Engineer: A helix tryptophan on our target, a NIPSNAP protein from Pseudomonadota, lies against the light chain of an antibody Fv.

The target is: MIVEMRTYTLLPGKLREWLPFFEKERFPIQKKHLGNLVGYYTTDTGELNQIVQLWAYENYADREARRKALWSDPEWTDPSKSTISVMQKQESKILLPTAFSPSHF

The starting Fv is: VH: QVQLVQSGAEVKKPGASVKVSCKASGYNFTKGIINWVRQAPRQGLEWMGMIDLGFDVTRYAQKFKDRVTMTRDTSTSTVYMELSSLRSEDTAVYYCARYGLTKGKEYYEYWGQGTLVTVSS VL: DIVMTQTPLSLSVTPGQPASISCRSSESLDFGDDADILYWYLHKPGQPPQLLIYLVDRRLSGVPDRFSGSGSGTDFTLKISRVEAEDVGVYYCMQVNFIGYTFGGGTKVEIK

Co-folded model of the target and the binder:
Amino acid sequence: MIVEMRTYTLLPGKLREWLPFFEKERFPIQKKHLGNLVGYYTTDTGELNQIVQLWAYENYADREARRKALWSDPEWTDPSKSTISVMQKQESKILLPTAFSPSHF
Amino acid sequence: QVQLVQSGAEVKKPGASVKVSCKASGYNFTKGIINWVRQAPRQGLEWMGMIDLGFDVTRYAQKFKDRVTMTRDTSTSTVYMELSSLRSEDTAVYYCARYGLTKGKEYYEYWGQGTLVTVSS
Amino acid sequence: DIVMTQTPLSLSVTPGQPASISCRSSESLDFGDDADILYWYLHKPGQPPQLLIYLVDRRLSGVPDRFSGSGSGTDFTLKISRVEAEDVGVYYCMQVNFIGYTFGGGTKVEIK
Repeated sequence: MIVEMRTYTLLPGKLREWLPFFEKERFPIQKKHLGNLVGYYTTDTGELNQIVQLWAYENYADREARRKALWSDPEWTDPSKSTISVMQKQESKILLPTAFSPSHF
Repeated sequence: QVQLVQSGAEVKKPGASVKVSCKASGYNFTKGIINWVRQAPRQGLEWMGMIDLGFDVTRYAQKFKDRVTMTRDTSTSTVYMELSSLRSEDTAVYYCARYGLTKGKEYYEYWGQGTLVTVSS
Repeated sequence: DIVMTQTPLSLSVTPGQPASISCRSSESLDFGDDADILYWYLHKPGQPPQLLIYLVDRRLSGVPDRFSGSGSGTDFTLKISRVEAEDVGVYYCMQVNFIGYTFGGGTKVEIK
């Protein structure tokens, strides 16, 4: 089991518009393919204008297959639904659950 | 049917400004990204910047950021690219472009016909 | 930022023969979603640029199936299985990232 923490950093002032747009237009497609969402957050302190999302996968092969399926979906690749213009940065960390992590899977 | 129609050719002197228009028809002008691309003689294609009509964001290539402004007029479905402090190397054909999907989920891409801007002393 | 290097600079091809164009990026084109956002254009004299391939290997509707794209990471290829007279022009790869767009230097394709 691996957990991927993905962090999007948006342009200042664009988070308020991004959230409802992404929830309506992109998140259902993302969830359909990636499957096991652990959590989806905005930052309240520290570096602002960030979205933090946690996705659980069985292993690296599972992650690869699910992300390939996501990018093969024309609803995901629709340029009219892209949020790239308000994006400053995307980061990814793979996390390994400890024995005392809650089970969410 | 989606169309992008640009303003006509212009001749300018060094130090002047030019404002090229790109009028859209046949789609929802309140959304999407309009890109501006140019090609100088004997040169490759060069991205200048874009305006995102939905998120109200402009982004400019570093090379042009101090001289370019992109704006829109929603009432006329028109975007504008203004380039100031013109130099002879700004002589080029300037294009606007728009991307999207149809309801049938096929990619489409529409380009304006191009606008020749000549900068000569 | 990202530099896109195309080879060859020009290609002179006998009609009906294959052509292959290479595009190399200075950095991997993984934009955090593990997808390569790379496009191929054809620019013919007197016309606007024409998109042929998006997302590395996806052909636009109406683009002949003799065009194919491939690649990942830093190396990408456009292949034309049988070059026809209408394929003459300058081919460009282009990447998209959060800062903007970057075109390759172009590859001129001519008929022998």

Analyst: That is target W71. All structures and binding effects here come from prediction, not laboratory measurement. Numbering is sequential along each chain, and residues not marked heavy or light belong to the target.

Engineer: Rate heavy V57->I with heavy R59->I, both in CDR-H2, as positive, negative, or null for predicted affinity.

Analyst: Negative, most likely. Heavy I57 keeps the valine's contacts and adds V86, but heavy I59 only rests against S85. The arginine's L11 contact goes, as do its hydrogen bonds to the S85 and M87 backbone, which a hydrocarbon side chain cannot make. Either mutation could be responsible.

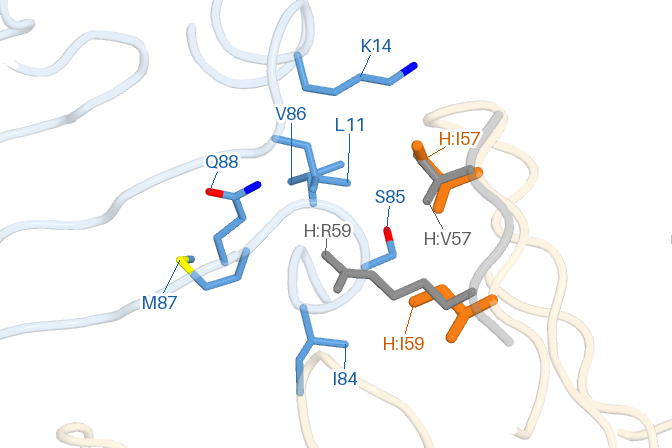
Heavy V57->I and R59->I near target L11, S85, V86 and M87, with old side chains gray, new ones orange and target residues blue. Dashes in these pictures mark polar contacts in a single prediction; the text follows the consensus of the predictions, so the two can differ.

Engineer: Relative to the baseline, our best design so far, would heavy V57->D with light L55->I be expected to raise or lower binding?

Analyst: Lower it, most likely. Light I55 in CDR-L2 adds W71 to its T77 contact, but heavy D57 only grazes L11, K14 and S85, where valine nestles. A short, charged side chain may fill that spot poorly.

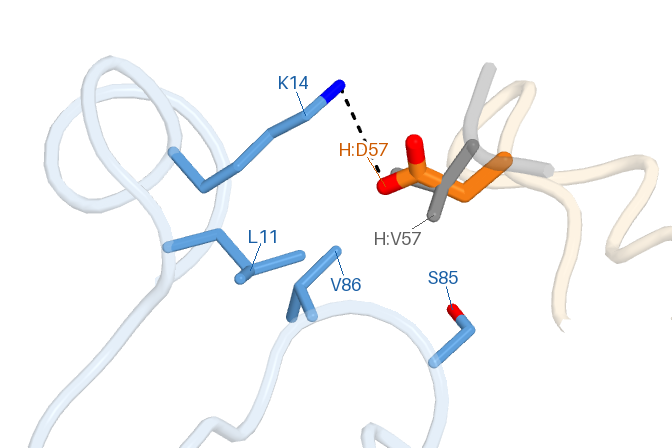
Heavy V57->D beside target L11, K14 and S85.

Engineer: Is predicted binding impaired by heavy Y107->M with light G32->N?

Analyst: No, it's expected to be preserved. Methionine, in CDR-H3, meets P79 as tyrosine does, while light N32 in CDR-L1 loses glycine's backbone hydrogen bond to R6. The start remains the baseline.

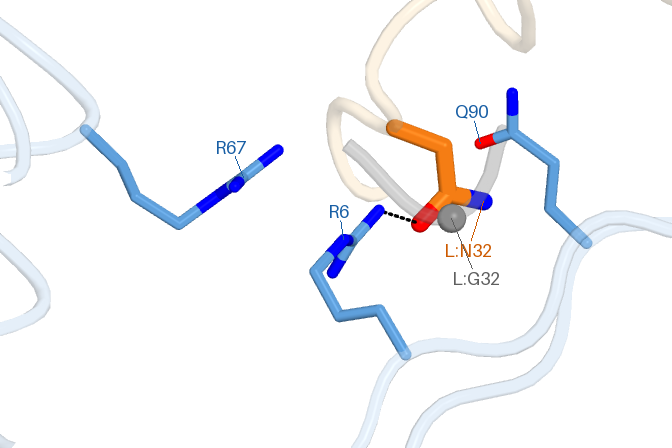
Light G32->N near target R6, R67 and Q90.

Engineer: Summarise the modelled binding consequence of heavy Y107->I with light G32->N.

Analyst: Enhanced predicted binding, making this the baseline. Heavy I107 keeps the P79 contact, and light N32 leans on R6 without the hydrogen bond. Only heavy position 107 differs from the previous mutant, so isoleucine is favored over methionine here, though their shared contact doesn't show why.

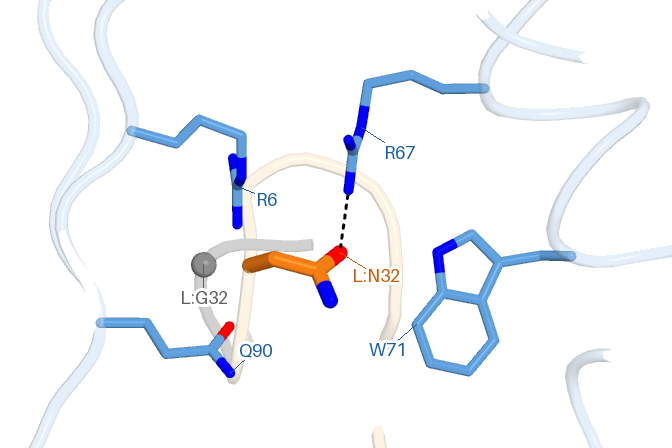
Light G32->N with target R6, W71 and Q90.

Engineer: How would you rate heavy I107->Y with light D33->G for computed affinity?

Analyst: Negative, most likely. Tyrosine still meets P79, but glycine forfeits the salt bridges to R6 and R63 and the hydrogen bond to S92 that light D33 makes in this baseline. That loss plausibly outweighs new CDR-H3 contacts and relief from E4's nearby negative charge.

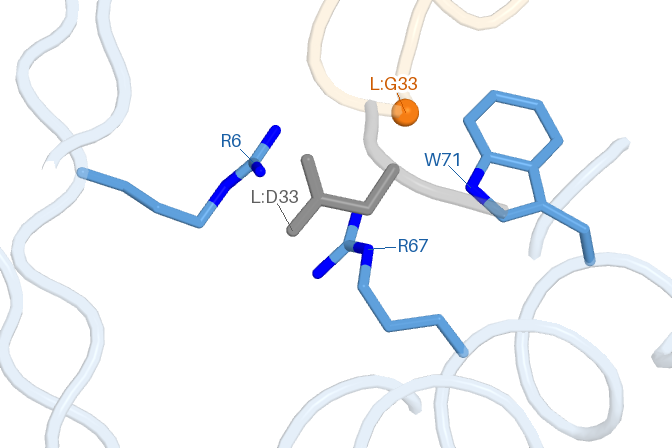
Light D33->G near target R6, R67 and W71, with the old binder laid onto the new pose.

Engineer: Is heavy G54->F with heavy I107->Y predicted to raise or lower binding?

Analyst: Neither; it likely stays about the same, so both mutations are dropped. Heavy F54 reaches F21, whereas glycine only skims E17. Heavy Y107 trades P79 for P74 and T77, hydrogen bonding to the latter.

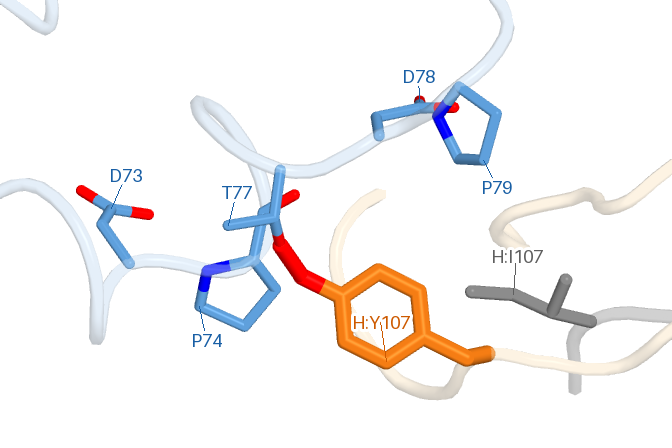
Heavy I107->Y alongside target P74, T77 and P79.

Engineer: Do heavy Y99->K and light F31->L together impair modelled binding?

Analyst: Not at all; it's predicted to improve, and both join the baseline. Heavy K99 lies against P79 as tyrosine does, while light L31 contacts W71 instead of phenylalanine's partner, I84. Heavy L101 also gains D78 and P79, and heavy I107 gains T77. A snugger CDR-H3 may help, but neither mutation can be credited alone.

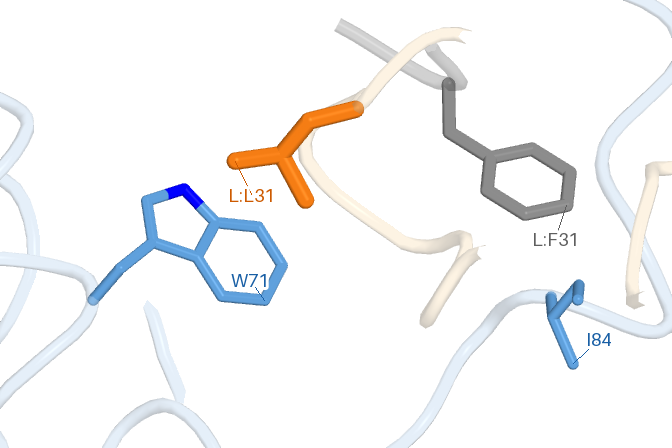
Light F31->L with target W71 and I84.

Engineer: Summarise the effect of heavy E109->A, light L31->I and light D33->G.

Analyst: Reduced binding is expected. Heavy position 109 has no stable contact either way, and light I31 leaves W71. Glycine removes light D33's network, which now includes salt bridges to R6 and R67 and a hydrogen bond to Y8. Leaving those arginines unpaired may be costly.

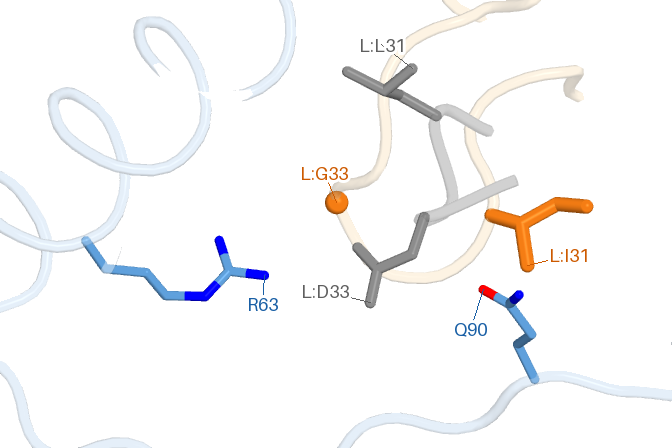
Light D33->G and L31->I near target R63 and Q90, with the old binder laid onto the new pose.

Engineer: Is heavy I33->E with light I37->Q positive, negative, or null?

Analyst: Negative, most likely. Heavy I33 in CDR-H1 brushes S82 and I84, and glutamate holds neither; light Q37 newly grazes W71. Such faint contacts explain little, although heavy V57 also loses S85 and heavy I107 loses T77.

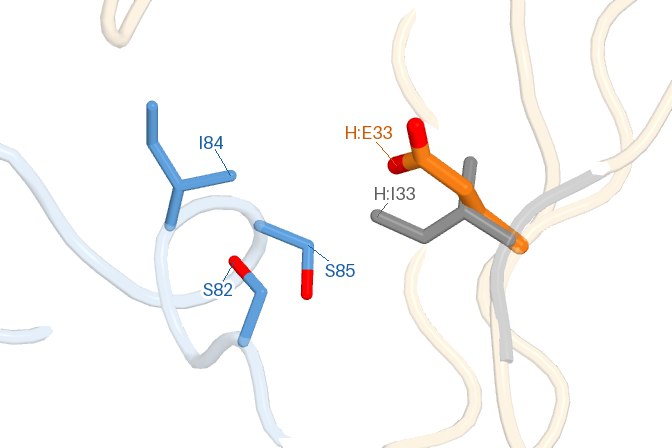
Heavy I33->E near target S82, I84 and S85.

Engineer: Against the baseline, would heavy V57->E with heavy R59->H be expected to raise or lower binding?

Analyst: Probably neither, so the baseline stands. Glutamate, longer than aspartate, keeps valine's packing and adds a salt bridge to K14. Histidine retains the hydrogen bond to the S85 backbone but loses the one to M87. Gain and loss may cancel.

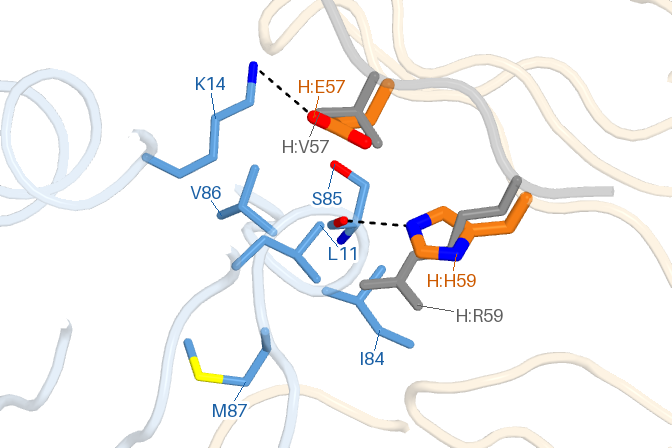
Heavy V57->E and R59->H beside target K14, S85 and M87.

Engineer: Is computed binding impaired by heavy I107->F with light N32->D?

Analyst: No, it's preserved in the prediction, and neither carries forward. Heavy F107 keeps P79 but drops T77. Light D32 sits against Q90 like asparagine, and its charge finds no salt bridge.

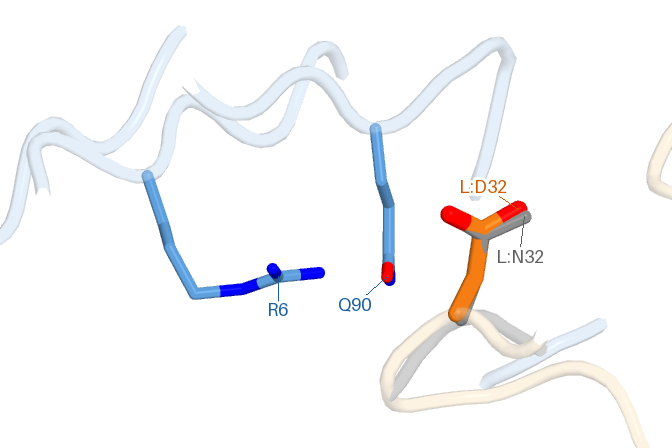
Light N32->D with target R6 and Q90.

Engineer: What is the expected binding consequence of heavy M50->Q with light N32->W?

Analyst: Essentially unaltered predicted binding, and the same baseline. Heavy Q50 loosens methionine's contact with S85, while light W32 keeps Q90 and adds E91. Heavy R59 loses its hydrogen bonds to the target backbone, suggesting they are not indispensable.

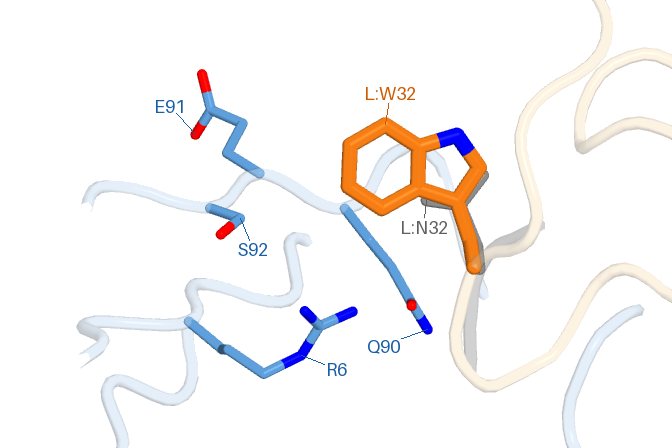
Light N32->W near target R6, Q90 and E91.

Engineer: Rate the mutant combining heavy I33->G, light D33->G and light Y101->R.

Analyst: Negative, most likely. Heavy position 33 and light position 101, in CDR-L3, give up only glancing contacts around I84. Light G33 cannot pair with R6 and R67, which seems the likelier cause.

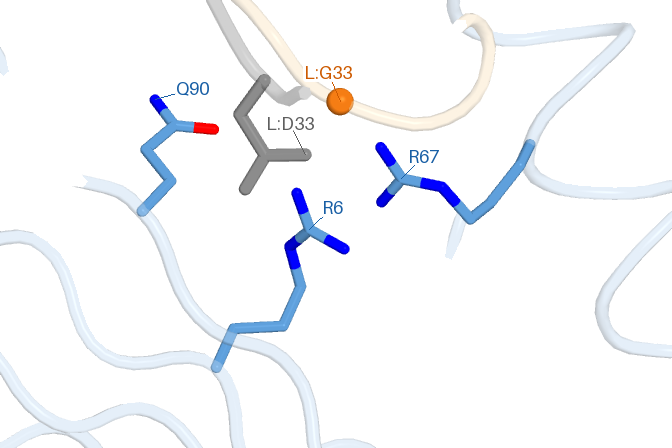
Light D33->G near target R6, R67 and Q90, with the old binder laid onto the new pose.

Engineer: Would heavy F55->Y with light R58->Y raise or lower predicted binding?

Analyst: Lower it, most likely. Heavy Y55 keeps E17, T83 and V86 but loses F21, perhaps because its hydroxyl suits that nonpolar contact poorly. Light Y58 exchanges arginine's hydrogen bond to the W71 backbone for bonds to S72 and the K68 backbone, and rests on W71. Either could account for the drop.

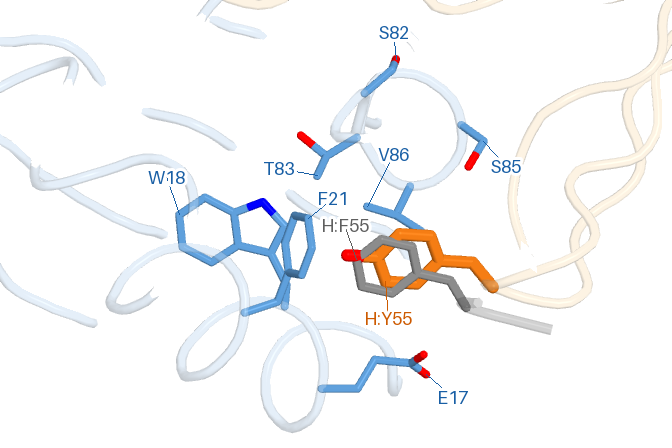
Heavy F55->Y among target E17, F21, T83 and V86.

Engineer: Is modelled binding impaired by heavy K31->R, heavy G54->F and light L60->A?

Analyst: Not at all; it's predicted to be enhanced, and this mutant becomes the baseline. Where lysine only skims S80, heavy R31 lies against F21 and S80 and forms a salt bridge with E25. Heavy F54 also reaches F21, which glycine cannot, while light position 60 stays off the target. Covering F21 jointly may be the benefit, since heavy F54 brings no net gain in the earlier mutant, but no mutation is isolated.

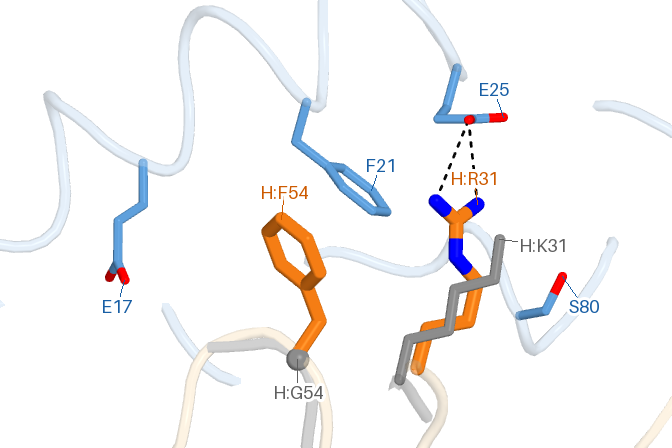
Heavy K31->R and G54->F near target F21, E25 and S80.

Engineer: Which design is best overall?

Analyst: This last one, predicted to bind far better than the start. It carries heavy K31->R, G54->F, Y99->K and Y107->I, plus light F31->L, G32->N and L60->A.

Its sequence is: VH: QVQLVQSGAEVKKPGASVKVSCKASGYNFTRGIINWVRQAPRQGLEWMGMIDLFFDVTRYAQKFKDRVTMTRDTSTSTVYMELSSLRSEDTAVYYCARKGLTKGKEIYEYWGQGTLVTVSS VL: DIVMTQTPLSLSVTPGQPASISCRSSESLDLNDDADILYWYLHKPGQPPQLLIYLVDRRASGVPDRFSGSGSGTDFTLKISRVEAEDVGVYYCMQVNFIGYTFGGGTKVEIK

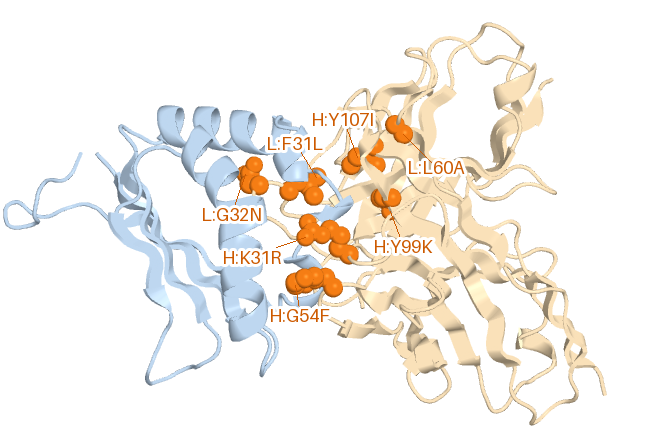
The final complex, with the target pale blue, the binder pale orange and side chains that differ from the start as orange spheres.

Engineer: What does this target want from a binder?

Analyst: The predictions favor nonpolar rings at heavy 54 and 55 around F21, with arginine at heavy 31 reaching E25. They also favor aspartate at light 33, facing R6 and R67.

Around S85, heavy M50 and V57 supply packing, while heavy D52 and R59 supply hydrogen bonds. Heavy K99, L101, K105 and I107 lay aliphatic carbons along P74, D78 and P79. Light L55 and R58 hold W71, and the ring of light F98 covers I84 and M87 through Q90.

The changes to avoid are chiefly glycine at light 33, then aspartate at heavy 57, isoleucine at heavy 59, tyrosine at heavy 55, and glutamate or glycine at heavy 33. Each appears only alongside other mutations, so these cautions are inferences.